Designing an antibody Fv against CutA

This site on the divalent-cation tolerance protein CutA, from unclassified Elusimicrobiota, poses a mixed chemical problem. A binder faces helices bearing both acidic and basic side chains, alongside a loop with hydrophobic side chains and available backbone groups. All structures and binding effects described here come from computation rather than measurement.

Target sequence: MKLGSESKHAVKPATYAAILVTCPTRAEAEALAEKMVEHHLAGCVNVVPGIRSIYRWEGKVEKNDEVLLIVKSRMRMLGELTEFVKENHKYSVPEVIAFSIRGGNNAYLNWIGANTQIVVEEREITLPDHPPTPPPAE

Starting design: VH: QVQLVQSGAEVKKPGASVKVSCKASGYTFTDYSMHWVRQAPGQGLEWMGEIKPNSGKTNYNEKFKSRVTMTRDTSTSTVYMELSSLRSEDTAVYYCARAQVGLLLALWGQGTTVTVSS VL: DIQMTQSPSSLSASVGDRVTITCRASQGIDDNLAWYQQKPGKAPKLLIYSGASSVTGVPSRFSGSGSGTDFTFTISSLQPEDIATYYCQQYKSTPATFGQGTKLEIK

The two are predicted to dock like this:
Amino acid sequence: MKLGSESKHAVKPATYAAILVTCPTRAEAEALAEKMVEHHLAGCVNVVPGIRSIYRWEGKVEKNDEVLLIVKSRMRMLGELTEFVKENHKYSVPEVIAFSIRGGNNAYLNWIGANTQIVVEEREITLPDHPPTPPPAE
Amino acid sequence: QVQLVQSGAEVKKPGASVKVSCKASGYTFTDYSMHWVRQAPGQGLEWMGEIKPNSGKTNYNEKFKSRVTMTRDTSTSTVYMELSSLRSEDTAVYYCARAQVGLLLALWGQGTTVTVSS
Amino acid sequence: DIQMTQSPSSLSASVGDRVTITCRASQGIDDNLAWYQQKPGKAPKLLIYSGASSVTGVPSRFSGSGSGTDFTFTISSLQPEDIATYYCQQYKSTPATFGQGTKLEIK
Repeated sequence: MKLGSESKHAVKPATYAAILVTCPTRAEAEALAEKMVEHHLAGCVNVVPGIRSIYRWEGKVEKNDEVLLIVKSRMRMLGELTEFVKENHKYSVPEVIAFSIRGGNNAYLNWIGANTQIVVEEREITLPDHPPTPPPAE
Repeated sequence: QVQLVQSGAEVKKPGASVKVSCKASGYTFTDYSMHWVRQAPGQGLEWMGEIKPNSGKTNYNEKFKSRVTMTRDTSTSTVYMELSSLRSEDTAVYYCARAQVGLLLALWGQGTTVTVSS
Repeated sequence: DIQMTQSPSSLSASVGDRVTITCRASQGIDDNLAWYQQKPGKAPKLLIYSGASSVTGVPSRFSGSGSGTDFTFTISSLQPEDIATYYCQQYKSTPATFGQGTKLEIK
């Protein structure tokens, strides 16, 4: 018996993830998204306004207008992103959930990878990048 | 250029206090938490605590909480760590380090040697 | 507090050798594991974060692997400039904690 349209007997670990984060306003969503990109925590963040969140809270069904972030990053960055959102979000329990990206346009995914690599500026006291110039003949 | 430059070496007697400075440059000072890590001679690294420069809020390792105070001056982009009631075992190199996020310490100062001897 | 146990405490190897250092956390830390290189008299330098991700400009011979509690740092072909002490660090929860270090020497 075949399962669905494609067999999934072996699934490779995902390198990339789409991560969902909800924010109360567009301004807060855009500010958070900009910092994620600036800090190399995400390669791209989609800001999706106009979502309606319906959930149970303190025994009642609540309904709120919110904004959704779709964060494209490395799966291994999930811990860092979760901590970053918790530090910078108004909600006490912010939504941060990840979906594995099984594949796609490799050029785009590689670009996400390149833009989620931490850059640390080299200190002045580090060794030079090139071998020293030979001393002049005396 | 992005860098953290610390104050010079200190020699102190037991019971005294020391205050080490860490001046940040080349980036937005209030965007990243600042941490202090020490290293006794021939020993490993020990996290002392952190300060968030935007709010001034601190979180100290319980081991140092009664003796450590971290402050910042946003006008000079400088963080300070003060350790009181010094003991000989407080002899160490003290590093400031900027976290990329959370506790991930990506950028380090050059270190400040504090020697406590009678 | 999460304890980090690093092995070995010291290691001597020849130029060109593959070097492997392990780090074990006393409880799960997901991928929140960093590797640092420290040369004598210098501050630690971050090489690897998220268990396996390289900082920009770090030579490709340095790599990391693992998740959860068991992590490995590898130098695929040891170079003379790699003489240093190497530390792992968990950054899952406060207090941040480091392994005791591995001193790497060239034979």

HC and LC mark the binder's heavy and light chains, and residues with neither label belong to the target. Numbering is sequential along each chain and follows no antibody scheme. Each candidate is made from the best design so far and compared with it.

1. Q: Do LC N32R and LC Y49E confer improved recognition of the target? A: No, predicted recognition worsens greatly. LC Y49 originally rests against I118 and hydrogen-bonds to the backbone of T116 and I118, while LC N32 grazes G79 and E80. Glutamate probably cannot replace the ring's reach and packing, but the candidate has no reliable pose, and either substitution could be responsible.

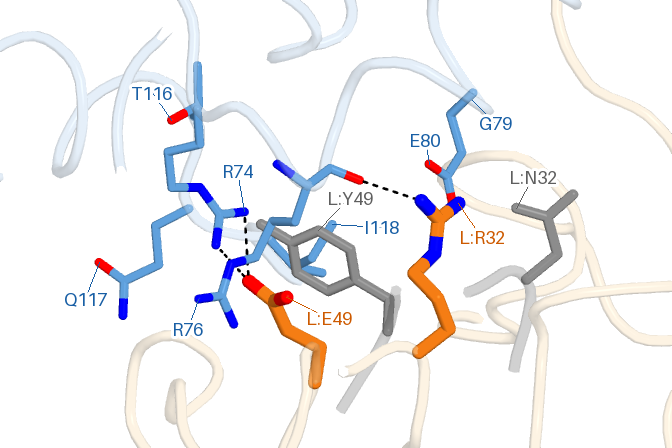
LC Y49E and LC N32R are shown near G79, E80, T116 and I118, with old side chains gray, new ones orange and target residues blue. Only one of the repeated predictions is pictured each time, with dashes for its possible hydrogen bonds; a bond that most other predictions lack is treated as absent in the text.

2. Q: Are HC Y32R and LC Y91D together positive, negative or null for affinity? A: Strongly negative, by prediction. HC Y32 lies against H39, and LC Y91 both touches and hydrogen-bonds to E80. The new contacts are uncertain, though an aspartate facing E80 would plausibly turn a hydrogen bond into repulsion.

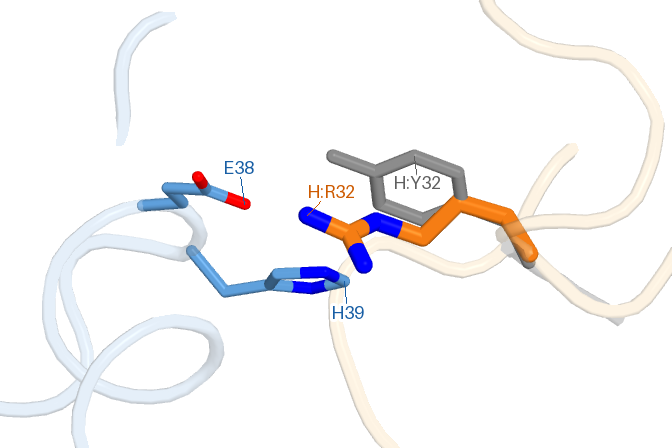
HC Y32R is laid onto the earlier pose beside E38 and H39.

3. Q: True or false: LC D31V, LC S50K and LC Y91F change binding very little. A: False; predicted binding deteriorates sharply, and no dependable pose emerges. The substitutions remove the carboxylate that pairs LC D31 with R76, plus the hydroxyls through which LC S50 and LC Y91 can bond to E80. Their separate costs are unknown.

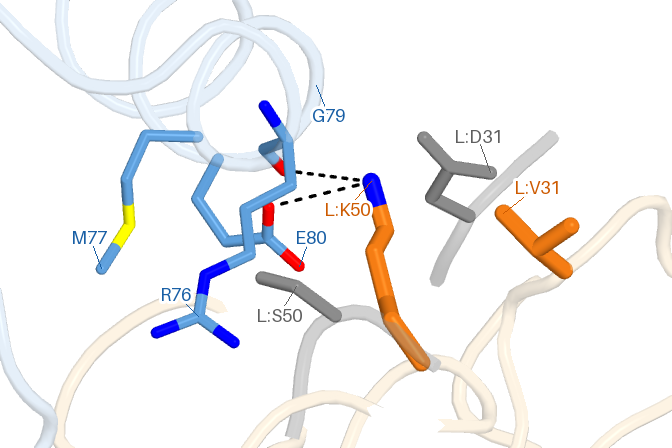
LC S50K and LC D31V appear with R76, M77, G79 and E80.

4. Q: Do HC Y32G and LC S54K improve recognition? A: No, modelled recognition is far worse. Glycine removes the ring that meets H39. LC S54 bonds to Q117 through its own backbone, which lysine could in principle preserve, so the lost ring is the simpler suspect. No trustworthy pose is available to check this.

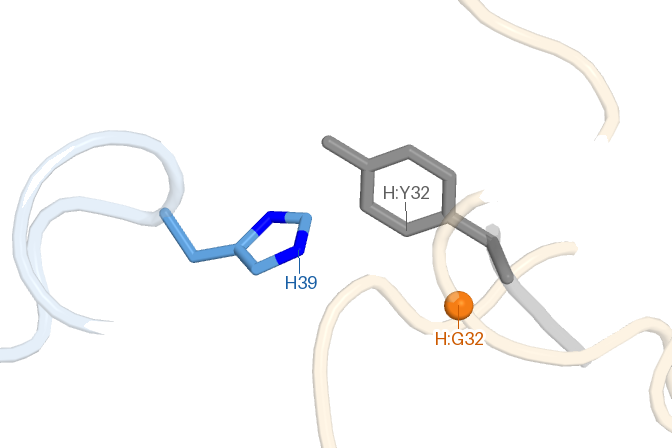
HC Y32G is shown beside H39.

5. Q: How do HC Y32D and LC Y49Q rate for affinity: positive, negative or null? A: Negative, by a large predicted margin. The aromatic rings against H39 and I118 both give way to smaller polar groups. Lost packing is a likely cause, although the candidate cannot be placed with confidence.

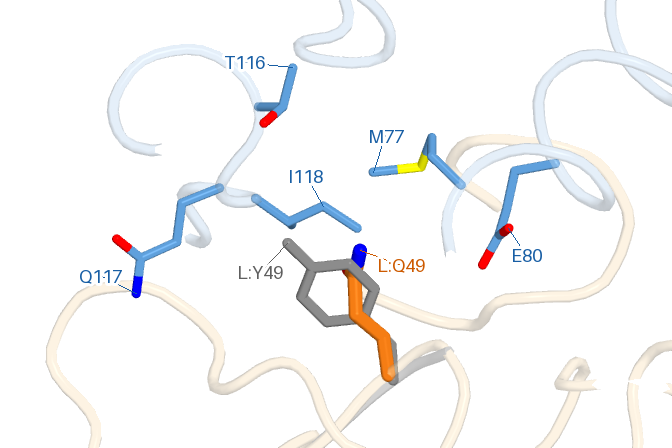
LC Y49Q is laid onto the earlier pose near M77, T116 and I118.

6. Q: True or false: HC L107F and LC V55T change binding very little. A: True, as computed. HC F107 reaches V119 and V120, where leucine has no lasting contact. LC T55 still touches V120, adds I118 and bonds through its backbone to Q117. Elsewhere, HC D31 gains a salt bridge with K35, while LC T56 loses a hydrogen bond to the I118 backbone. The contacts do not explain the tie, and the starting design is retained.

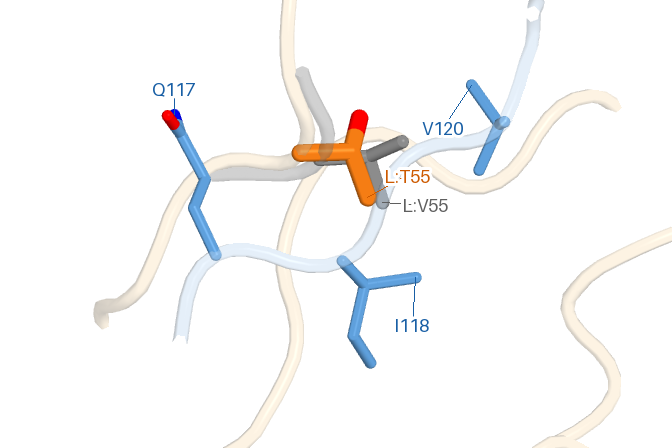
LC V55T appears with Q117, I118 and V120.

7. Q: Do HC G102L and LC S50P confer improved recognition? A: No, predicted recognition falls steeply, leaving the pose unresolved. LC S50 hydrogen-bonds with R76 and E80, and proline has neither a hydroxyl nor a backbone NH to offer. Leucine may also crowd the spot where HC G102 skims E83 and E87.

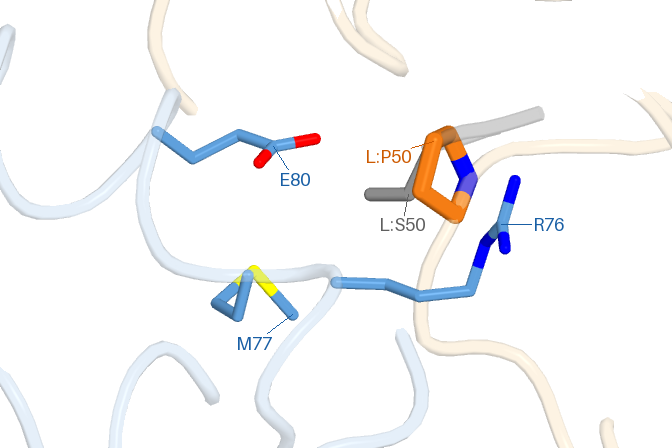
LC S50P is laid onto the earlier pose beside R76, M77 and E80.

8. Q: Are HC D31E, HC Q100Y and LC N32Q positive, negative or null for affinity? A: Positive, in the prediction. HC Y100 keeps glutamine's bond to the H39 backbone and its I118 contact, and adds packing against H39 and L41. LC Q32 settles against G79, which asparagine only grazes, while HC E31 remains peripheral. HC V101 also gains contact with E83, and the HC G102 backbone bonds to E87. Fuller packing may explain the joint gain, and all three substitutions carry forward.

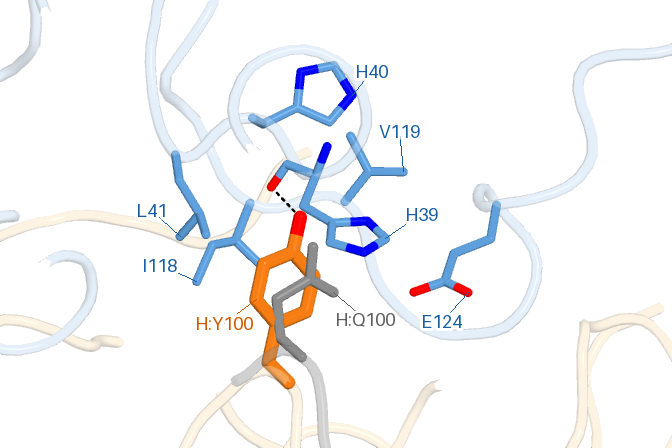
HC Q100Y is shown with H39, H40, L41 and I118.

9. Q: True or false: HC E31L and LC Q32N change binding very little. A: False; computed binding deteriorates greatly, with no reliable pose. Leucine replaces an acid lightly touching K35 and H39, and the return to asparagine shortens the side chain against G79. These modest contacts do not readily explain so large a loss.

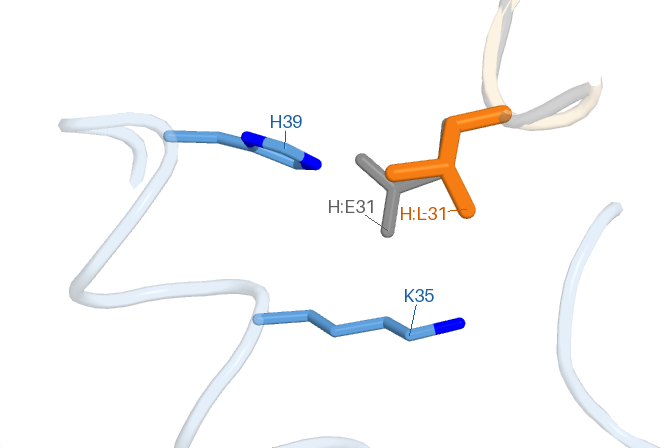
HC E31L is laid onto the earlier pose near K35 and H39.

10. Q: Do HC Y100W and LC A52G improve recognition? A: No, predicted recognition worsens. Tryptophan retains the H39 backbone bond and contacts with L41 and I118, but trades packing against H39 for H40 and M77. Glycine gives up most of alanine's contact with R76. The pose shifts: HC V101 exchanges E83 for L41, and HC G102 loses its bond to E87. The larger ring, the missing methyl or both may unsettle the fit.

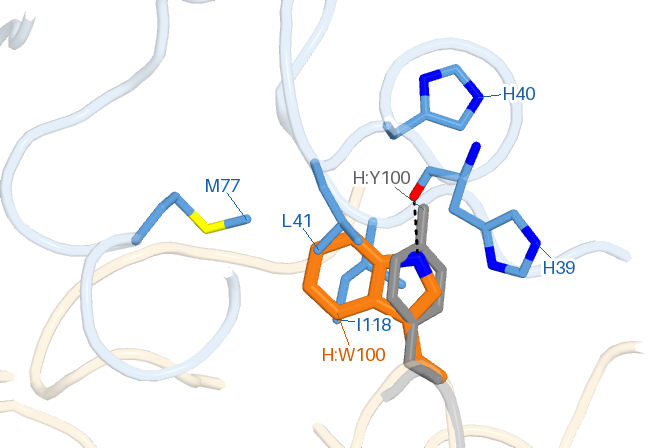
HC Y100W appears near H39, L41, M77 and I118, with the old binder laid onto the new pose.

11. Q: How do LC Y49E and LC S54L rate for affinity: positive, negative or null? A: Heavily negative, as modelled, and the pose is uncertain. Leucine replaces a serine whose backbone bonds to Q117, while glutamate again removes the tyrosine engaging T116 and I118. Repeated losses implicate LC Y49, though it is not changed alone.

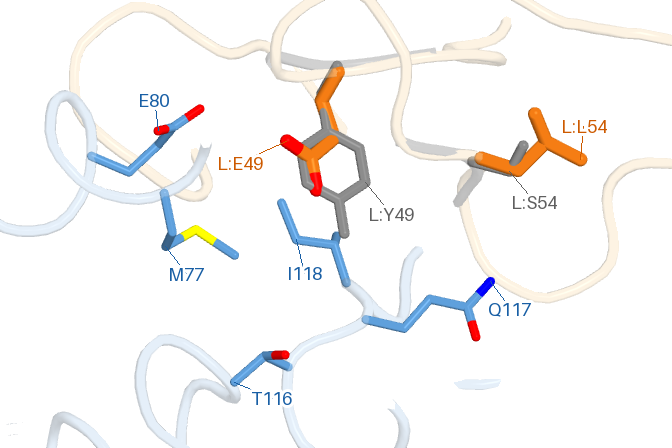
LC Y49E and LC S54L are laid onto the earlier pose near T116, Q117 and I118.

12. Q: True or false: LC D31Y and LC T56Y change binding very little. A: False; predicted binding improves. LC Y31 stays against R76 without aspartate's salt bridge, and LC G66 loses its bond to R76. LC Y56 gives up threonine's side-chain bond to I118 but keeps the backbone pairing, still touches Q117 and V119, and reaches I125. Aromatic packing may outweigh the polar losses. Both substitutions carry forward.

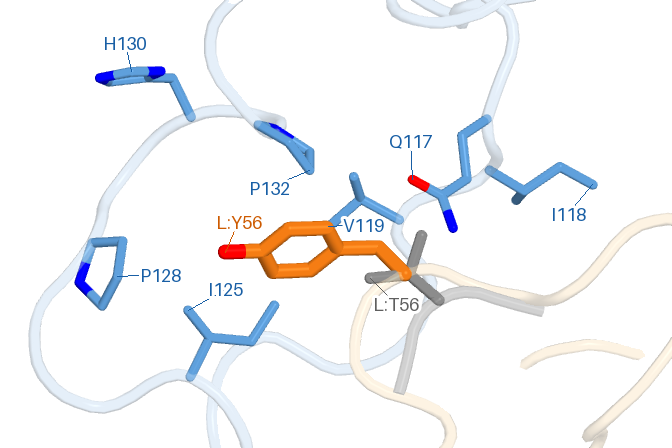
LC T56Y is shown with Q117, I118, V119 and I125.

13. Q: Do HC G102N, LC S50T and LC S54D confer improved recognition? A: No, computed recognition worsens. LC T50 remains against R76 but loses serine's bonds to E80 and the R76 backbone. LC D54 preserves the Q117 bond, and HC N102 presses against E83 as HC V101 leaves it. HC L104 gains contact with I118, LC S53 bonds to R74 and LC G66 regains R76, but these gains may not repay the lost serine bonds.

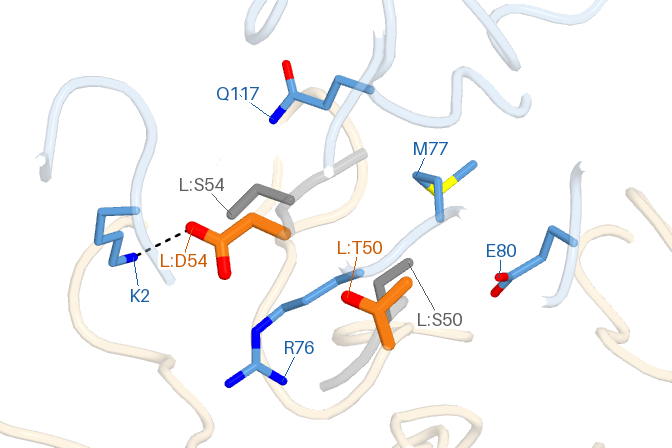
LC S50T and LC S54D appear with R76, E80 and Q117.

14. Q: Are HC V101I, LC Y49R and LC Y91T positive, negative or null for affinity? A: The prediction is strongly negative, without a dependable pose. Isoleucine enlarges a valine fitted against E80, E83 and F84. The other substitutions remove the LC Y49 ring from M77 and I118 and the LC Y91 ring from E80, so several contacts may suffer together.

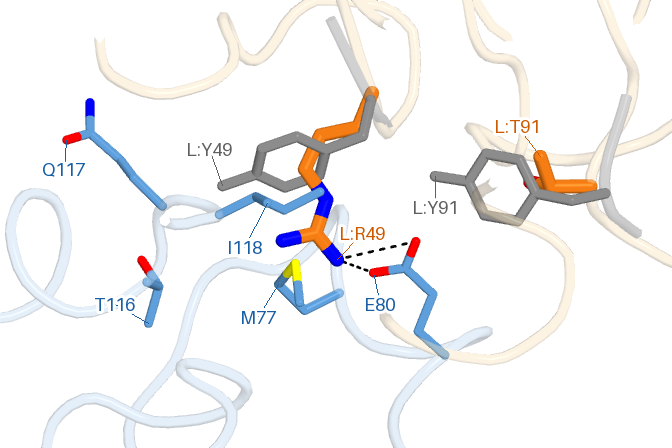
LC Y49R and LC Y91T are shown near M77, E80, T116 and I118.

15. Q: True or false: HC Y32P and LC V55Y change binding very little. A: False; modelled binding deteriorates severely. Proline loses tyrosine's packing and hydrogen bond with H39. LC Y55 adds I118 to valine's V120 contact, but neighbouring LC Y56 loses its Q117 contact and backbone pairing with I118. The added bulk may displace that stretch of the binder.

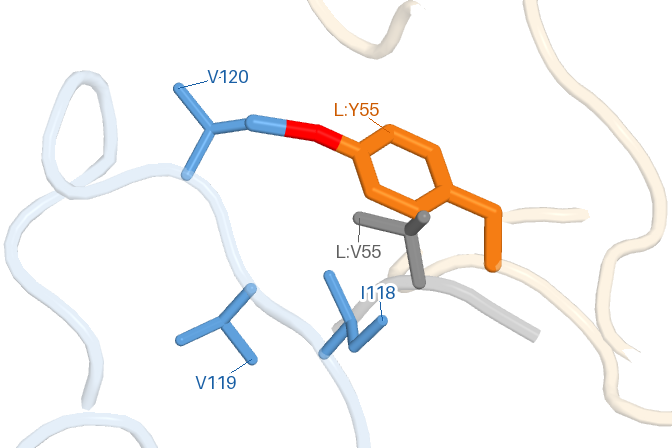
LC V55Y appears with I118, V119 and V120.

16. Q: Do HC L104P and LC S53T improve recognition? A: Yes, predicted recognition improves. HC P104 rests against I118 and LC T53 against R74, both previously glancing contacts. As the pose shifts, HC Y100 gains F84 but loses I118 and its H39 backbone bond, HC V101 trades E80 for E87, and HC E31 approaches the like-charged E38. Closer packing, perhaps helped by a stiffer loop, may outweigh those costs. Both substitutions are kept.

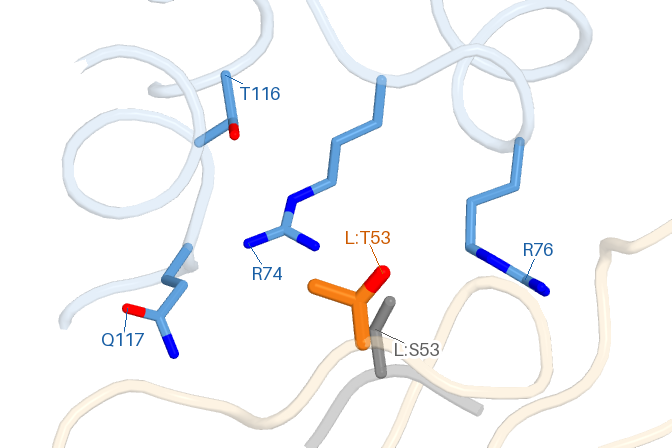
LC S53T is shown with R74, R76, T116 and Q117.

Candidate 16 is the best design overall, with a confidently modelled interface and far better predicted binding than the start. It carries HC D31E, HC Q100Y, HC L104P, LC D31Y, LC N32Q, LC S53T and LC T56Y.

Final design: VH: QVQLVQSGAEVKKPGASVKVSCKASGYTFTEYSMHWVRQAPGQGLEWMGEIKPNSGKTNYNEKFKSRVTMTRDTSTSTVYMELSSLRSEDTAVYYCARAYVGLPLALWGQGTTVTVSS VL: DIQMTQSPSSLSASVGDRVTITCRASQGIDYQLAWYQQKPGKAPKLLIYSGATSVYGVPSRFSGSGSGTDFTFTISSLQPEDIATYYCQQYKSTPATFGQGTKLEIK

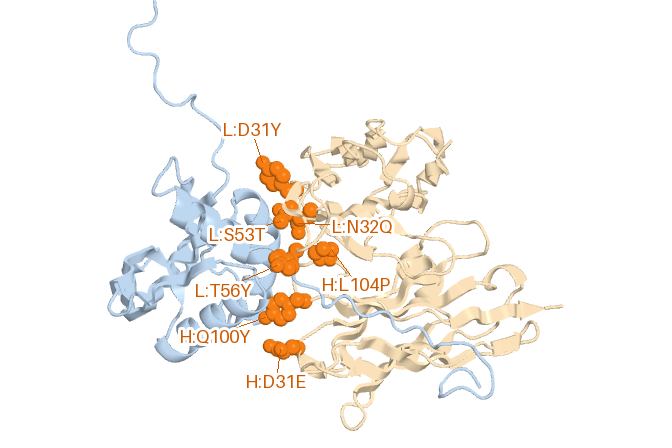
The whole final complex shows the target in pale blue, the binder in pale orange and side chains that differ from the start as orange spheres.

The predictions favor aromatic packing combined with well-placed, uncharged hydrogen-bonding groups. Because substitutions come in combinations, each positional preference is an inference. Along the T116 to V119 loop, the favored arrangement has tyrosines at LC 49 and LC 56, hydrogen bonds to the target backbone, and a compact proline at HC 104 against I118. Around H39, L41 and F84, it has tyrosines at HC 32 and HC 100, supported by hydrophobic HC V101 and HC L103. E80 is served by the hydroxyls of LC S50 and LC Y91, while R74 and R76 are met by neutral LC T53, LC Y31 and LC A52, with no salt bridge required.

The predictions disfavor combinations that replace HC Y32, LC Y49, LC S50 or LC Y91. They also suggest caution with bulk at LC 55 or HC 102 and with tryptophan at HC 100, since added contact can come at the expense of existing hydrogen bonds.